Mutating a minibinder against a DUF695 protein

A phenylalanine, one helical turn from an arginine and beside an asparagine-bearing strand, marks the site on this target, a DUF695 domain-containing protein from Mycoplasmatota. All structures and binding effects here are computed, not measured.

Target sequence: MDDLVFKKMRVKPGTPGVYLYAPKEYQEMVQNQDFVDFNSQMNPKFIHLFVESKKEYEIRIQEALSIMDDDARLWISYKKSNNKVKYDINRDSFFIFAKKDGLIPNANISLDEEWSCVGFKKSLE

Starting 65-residue minibinder: NLEERDREANREMALIYYEIFREQGKITDEEFEELVREFEEALERGFFDFIDVYEEFLRRKRRRR

Predicted structure:
């Protein structure tokens, strides 16, 4: 996991942001990058939520939405299923979540071999 | 390999949403086909934001020259 993901996310350098429930590898990676300011006192414009299951999404999504302004971008990362582990959340689940939560998915990127990420913005129309 | 997976995932998501927009009457059948071609070109350049492509496409089509 490296900071090239923020280029894929098209984050403007210096963007105020927060991460929620991020794995240690993400927390370590973000210490050495200038794309997102995770120490900002400003309202976040970049919000990155991590979930490993539908239950975690249901519990955690309200915290993310409570801090999300209309112009903020929400990214939700989930674990990739493979032959050994099958997760109950995937890219298609986000179409259901997006509709329910007033969010429009606009991109899907890989963070690494374990994590995929879907970007969202609030529906304006 | 990850880049190829990202391109395919975004292509699939874009088609779902562009079909929804067509069904909602926001774009015509002809505009849908043009939009899909434009997004394929964006994918070749490494640009994955299919909502941004859609919004820029609409701005061009709704602005008469």
């Amino acid at each position: 996991m490296d900071d090239l993901v923020f280029k894929k996310m098209r984050v403007k350098p210096g963007t105020p942001g927060v991460y929620l429930y991020a794995p240690k590898e993400y927390q370590e990676m973000v210490q050495n990058q200038d794309f997102v300011d995770f120490n900002s006192q400003m309202n976040p414009k970049f919000i990155h939520l991590f979930v490993e299951s539908k239950k975690e999404y249901e519990i955690r999504i309200q915290e993310a939405l409570s801090i999300m302004d209309d112009d903020a971008r929400l990214w939700i990362s989930y674990k990739k299923s493979n032959n050994k582990v099958k997760y109950d959340i995937n890219r298609d689940s986000f179409f259901i979540f997006a509709k329910k939560d007033g969010l429009i998915p606009n991109a899907n990127i890989s963070l690494d071999e374990e994590w995929s990420c879907v970007g969202f913005k609030k529906s304006l129309e | 390999n990850l880049e190829e997976r990202d391109r395919e995932a975004n292509r699939e998501m874009a088609l779902i949403y562009y079909e929804i927009f067509r069904e909602q009457g926001k774009i015509t059948d002809e505009e849908f086909e043009e939009l899909v071609r434009e997004f394929e070109e964006a994918l070749e350049r490494g640009f994955f934001d299919f909502i941004d492509v859609y919004e820029e496409f609409l701005r061009r089509k709704r602005r008469r020259r």

The binder's first helix runs from target K8 and S110, past N108, to R91 and F95. A binder loop and the start of helix 3 meet target R10 and I104 to N106. Each variant is built on and compared with the template, the best design so far.

The predicted binding call for F50L is a loss. Binder F50, in helix 3, rests against target P105 and N106 and shares a backbone hydrogen bond with N106. The variant cannot be placed reliably, but leucine has the same backbone groups, so the missing ring is the likely cause.

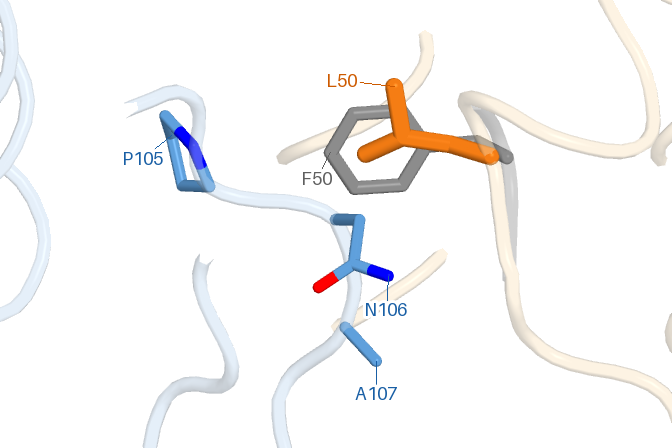
F50L beside target P105, N106 and A107, with the old side chain gray, the new one orange and target residues blue. These views use one predicted model apiece and draw its polar contacts as dashes; the text follows the consensus of the predictions, so the two can differ.

Swapped into the template, N10H is predicted to impair binding severely. Binder N10, in helix 1, lies against target N108 and hydrogen bonds to its backbone. No dependable complex emerges with histidine, whose ring may not fit where the small amide does.

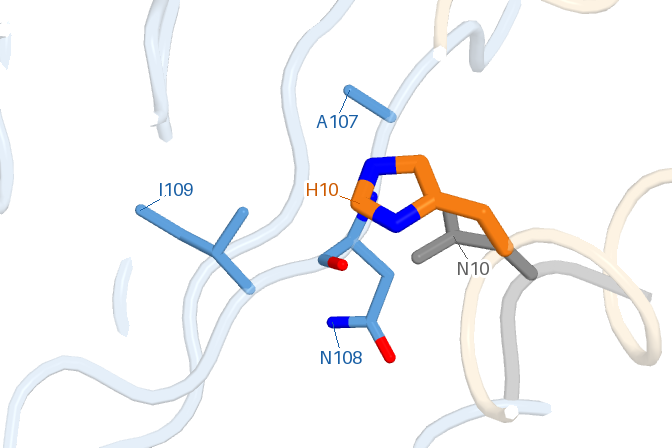
N10H beside target A107, N108 and I109.

Carrying F48W, the binder is expected to attach less firmly. Its loop residue F48 only grazes target N106, A107 and I109. The larger indole might disturb the loop, but the variant's placement is uncertain and such light contacts do not explain the loss.

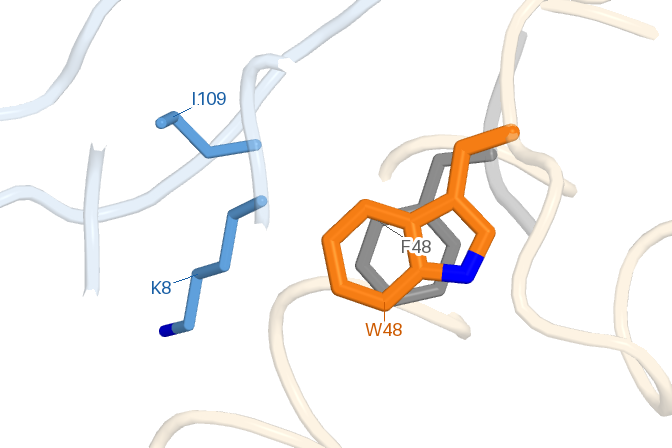
F48W with target K8 and I109.

Compared with the template, the F47Y variant shows essentially no change in predicted affinity. Either ring at this loop position lies against target R10, and the hydroxyl appears to add nothing. The template keeps F47.

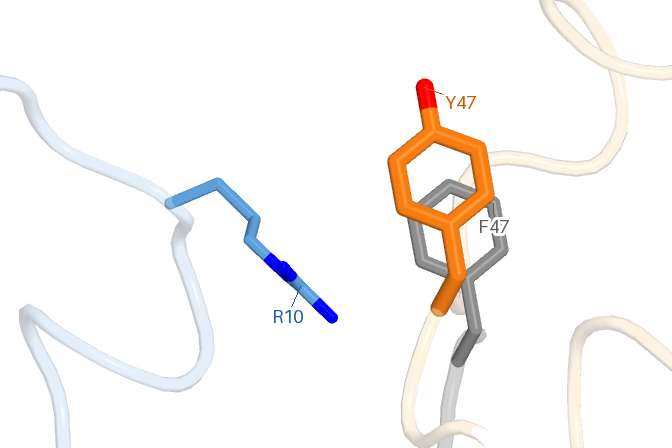
F47Y next to target R10.

For N10T, the computed binding call is a loss. Threonine is polar, but shorter than asparagine and branched near the backbone, so it may fail to reach the backbone of target N108. There is no trustworthy bound structure to confirm this.

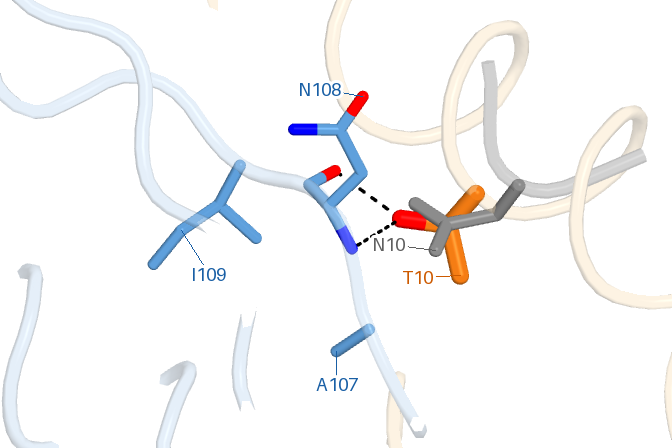
N10T with target A107, N108 and I109.

Introduced into the template, A9N greatly boosts predicted binding. Binder A9, in helix 1, simply touches target N108. Asparagine hydrogen bonds to target R91 and N108 and leans on R91, and this polar bridge between the target's helix and strand plausibly explains the gain. Binder D6 also settles against target S110, and binder F50 against target A107. This variant becomes the template.

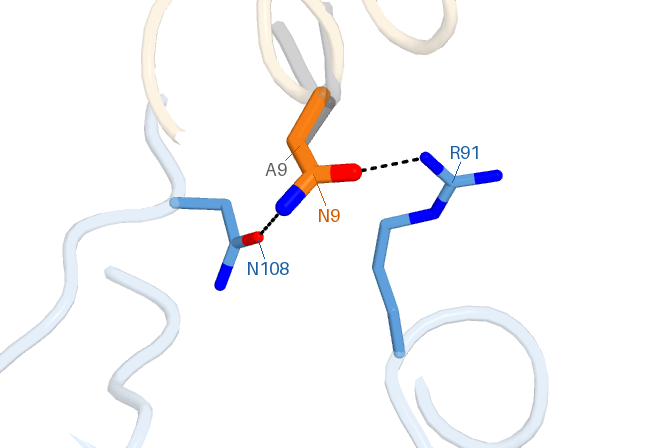
A9N with target R91 and N108.

With M13D, the binder is expected to hold far less firmly. In helix 1, M13 spreads over target R91, F95 and N108. Aspartate forms a salt bridge with R91 and still touches F95, but the new charge pair apparently cannot replace methionine's long nonpolar surface. Although binder I51 reaches target K121, binder N9 loses its hydrogen bond to target N108 and binder F50 leaves target A107.

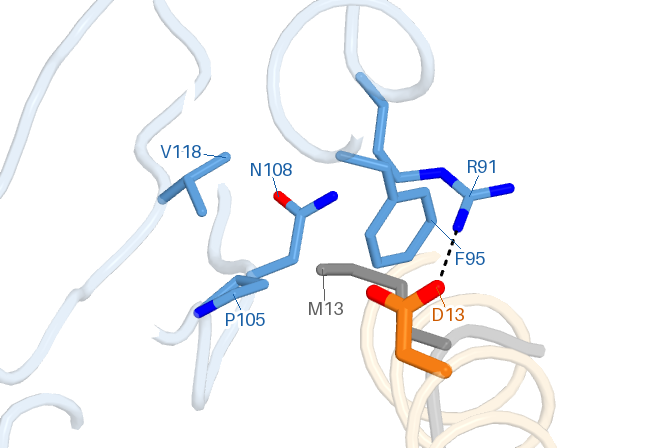
M13D among target R91, F95, P105, N108 and V118.

Relative to the template, the N10D variant shows a large loss of predicted affinity. Aspartate has asparagine's shape but lacks its donor group, which suggests that binder N10 donates its hydrogen bond to the backbone of target N108. Burying a charge could also be costly, though the variant's bound position is unresolved.

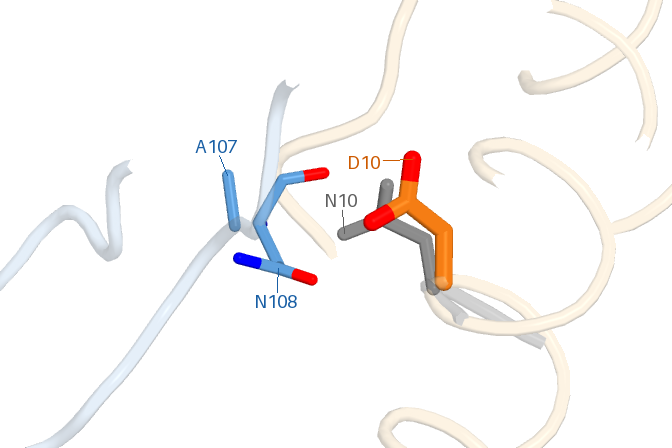
N10D, laid onto the earlier design's pose, with target A107 and N108.

The modelled binding call for E12R is a heavy loss. Binder E12, in helix 1, forms a salt bridge with target R91, and arginine puts a positive charge there instead, probably turning attraction into repulsion. Binder N9 also loses its hydrogen bond to target N108, while binder D6 and F50 lose their packing against target S110 and A107, respectively.

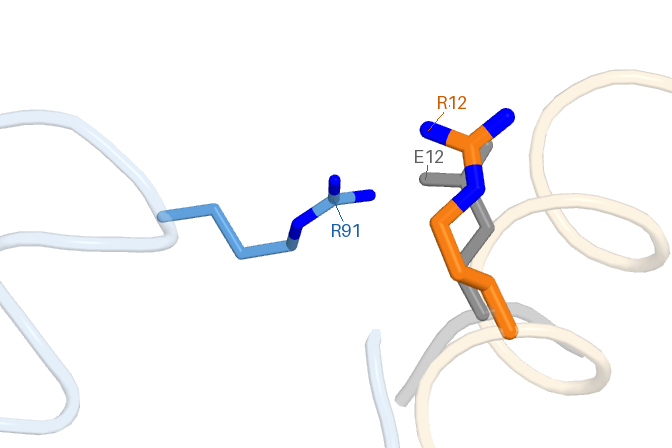
E12R next to target R91.

Placed in the template, D6E weakens predicted binding. Binder D6, early in helix 1, pairs with target K8, nestles against I109 and S110, and hydrogen bonds to the side chain and backbone of S110. Glutamate keeps the salt bridge and backbone bond, but lies along K8 and gives up the rest, so it seems too long for this spot. Binder L2 also leaves target S110 and D112. Binder R5 no longer sits near the like charge of target K80, but any relief is insufficient.

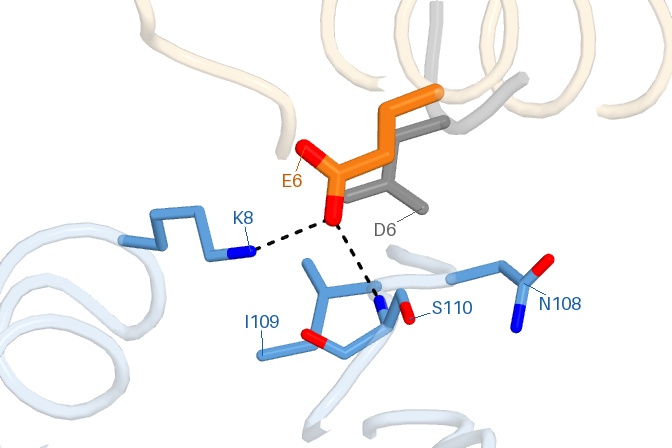
D6E with target K8, N108, I109 and S110.

Carrying F48E, the binder is predicted to attach much less firmly. In the current template, binder F48 rests on target I109. A carboxylate is a poor partner for that nonpolar side chain and may unsettle the loop, though the variant has no reliable placement to inspect.

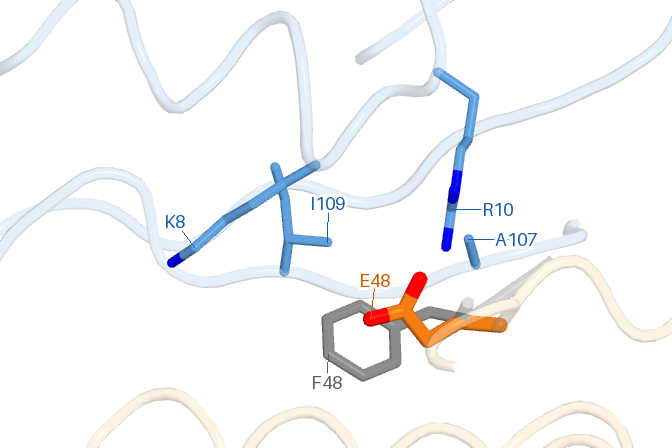
F48E with target K8, R10, A107 and I109.

Against the template, the binder with E12M shows a loss of computed affinity. Methionine lies against target R91 but cannot form glutamate's salt bridge. The loss is milder than with arginine, consistent with a preference for negative over neutral over positive charge here.

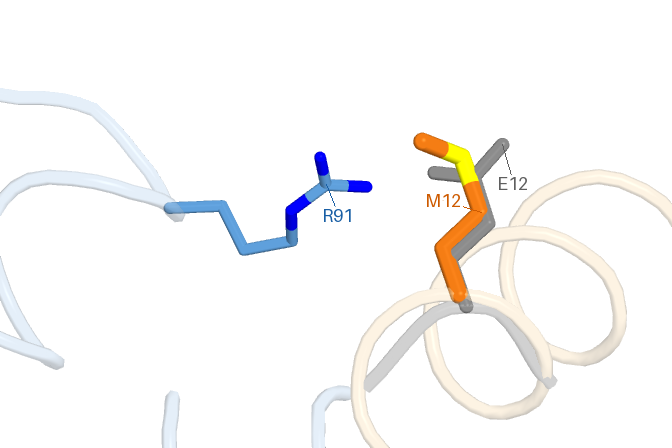
E12M beside target R91.

For E12P, the predicted binding call is a large loss. Proline removes the charge that pairs with target R91 and lacks the backbone NH that a helix uses. Distortion of helix 1 is plausible, although no credible complex is available to show it.

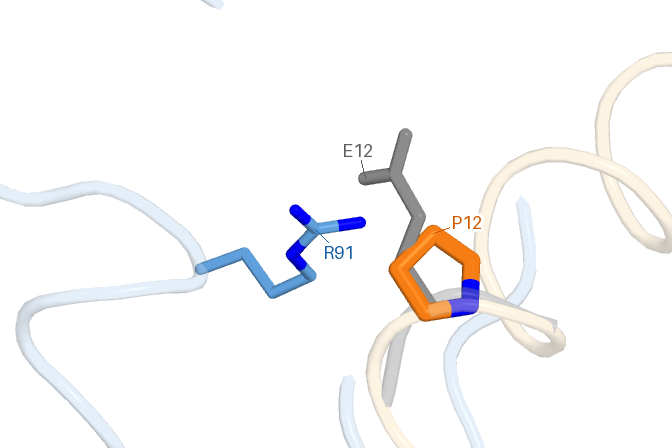
E12P with target R91.

Swapped into the template, D49L strongly boosts modelled binding. Binder D49, in the loop before helix 3, forms a salt bridge with target R73 and both touches and hydrogen bonds to N106. Leucine gives up the polar bonds and fits against target R10, W75 and N106, suggesting that the tryptophan ring and arginine stem favor a nonpolar partner. The backbones of binder F50 and I51 gain hydrogen bonds to target N106, and binder Y17 reaches target I104. This variant, retaining A9N, becomes the template.

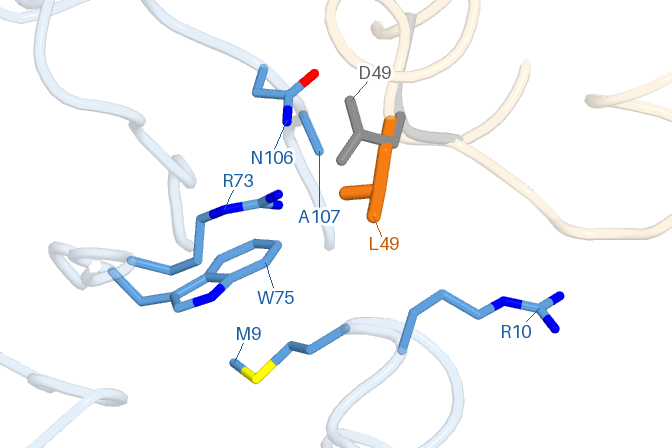
D49L among target M9, R10, R73, W75, N106 and A107.

With N10W, the binder is expected to attach far less firmly. Binder N10 now sits against both target A107 and N108, still bonded to the N108 backbone. An indole is probably too bulky for so close an approach, and the variant finds no convincing bound arrangement.

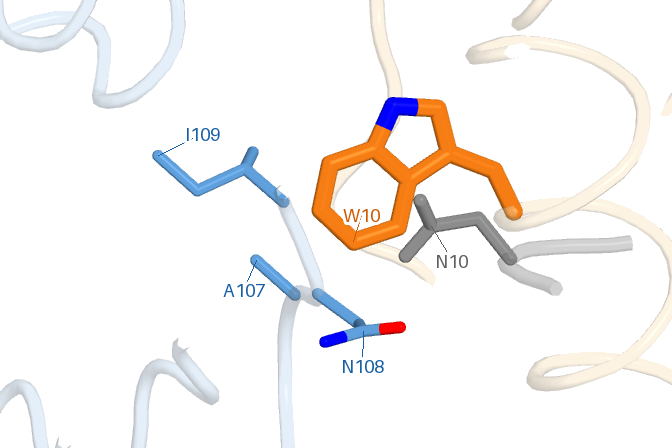
N10W beside target A107, N108 and I109.

In comparison to the template, the L49H variant shows a loss of predicted affinity. Histidine keeps contact with target R10 and N106, adds M9 and A107, and hydrogen bonds to the M9 backbone, but leaves W75. Binder R5 gains a salt bridge with target E113, while binder N10 slips off target A107. Nonpolar contact with W75 seems worth more than the new polar bonds.

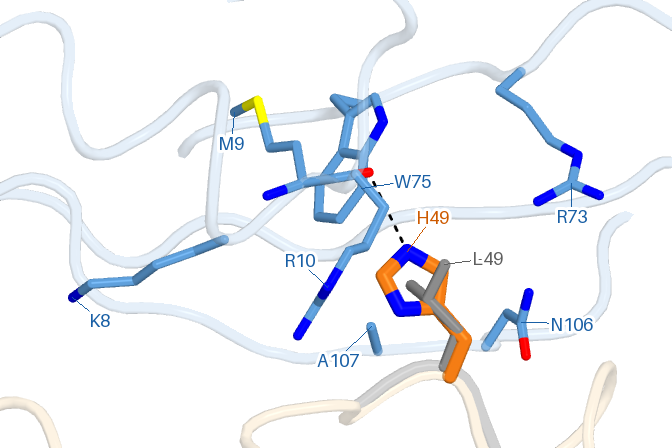
L49H among target K8, M9, R10, R73, W75, N106 and A107.

The computed binding call for R45E is no appreciable change. At this helix 2 position, either side chain only brushes target R10, presumably too lightly for the charge reversal to matter. The template keeps R45.

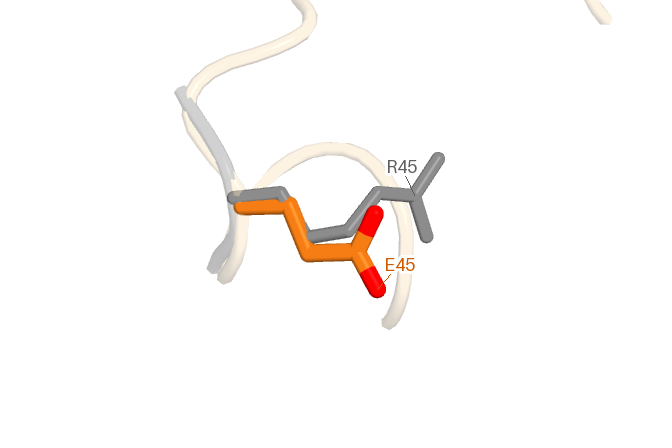
R45E, with no target residue close enough to be drawn.

Introduced into the template, N10Q impairs predicted binding. Glutamine preserves the contact with target N108 and the bond to its backbone, but no longer touches A107, while binder F48 picks up target K8. The amide chemistry is unchanged, so the extra methylene probably spoils the fit.

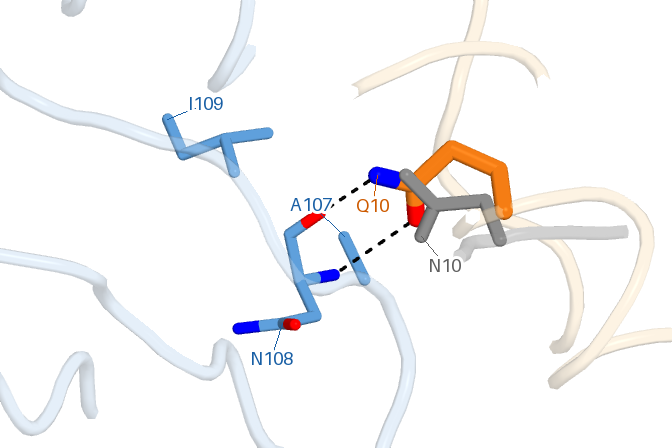
N10Q with target A107, N108 and I109.

Carrying F48Y, the binder is predicted to hold less firmly. Tyrosine keeps the loop's contact with target I109 and adds K8, but helix 1 loosens: binder N9 loses its hydrogen bond to target N108, and binder N10 and I16 part from target A107 and F95, respectively. Making room for the hydroxyl may shift the binder on the site.

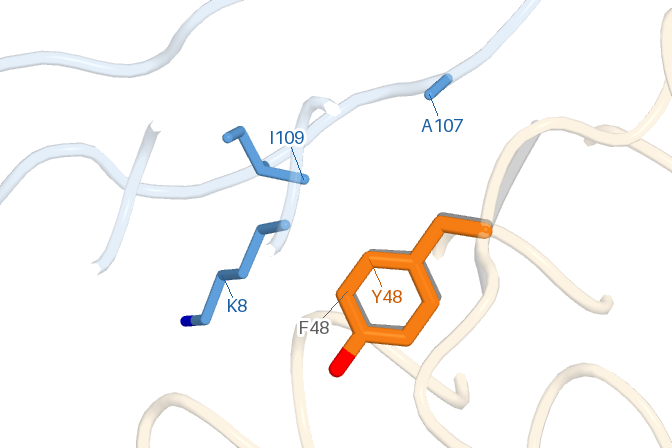
F48Y with target K8, A107 and I109.

The best design overall carries A9N and D49L. Its interface is modelled with confidence, and it is predicted to bind far better than the starting design.

Final sequence: NLEERDRENNREMALIYYEIFREQGKITDEEFEELVREFEEALERGFFLFIDVYEEFLRRKRRRR

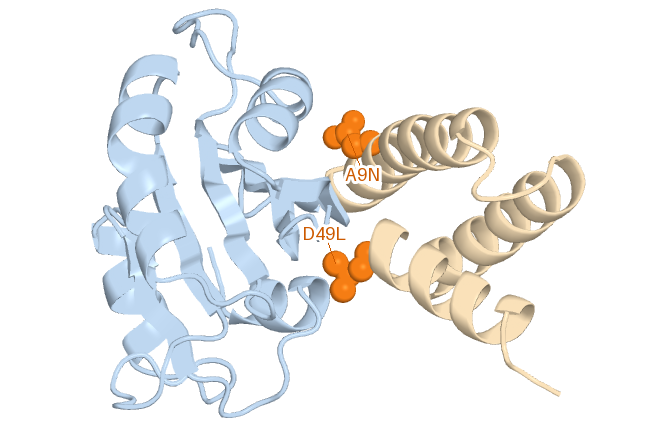
The whole final complex, with the target pale blue, the binder pale orange and the A9N and D49L side chains as orange spheres.

Along binder helix 1, the predictions favor polar side chains of closely matched length: aspartate at 6 for target K8 and S110, asparagine at 9 to bridge target R91 and N108, and asparagine at 10 for the N108 backbone. Position 12 does best with a negative charge facing target R91, while binder M13, I16 and Y17 supply nonpolar cover for target F95.

In the binder loop, they favor an aromatic ring at 47 against target R10, phenylalanine at 48 against I109, and leucine at 49 against W75. In helix 3, phenylalanine at 50 covers target P105 to A107 and bonds through its backbone to N106. Binder I51 meets target I104, binder D52 pairs with target R73 and K121, and binder E55 pairs with K121, though no mutation tests these.

The predictions argue against replacing binder N10 or F48, even with close relatives, and against lengthening D6, shrinking F50, or removing the charge at 12, especially with arginine or proline. They also disfavor trading nonpolar packing at binder positions 13 and 49 for a salt bridge or hydrogen bond, even with a target arginine close by.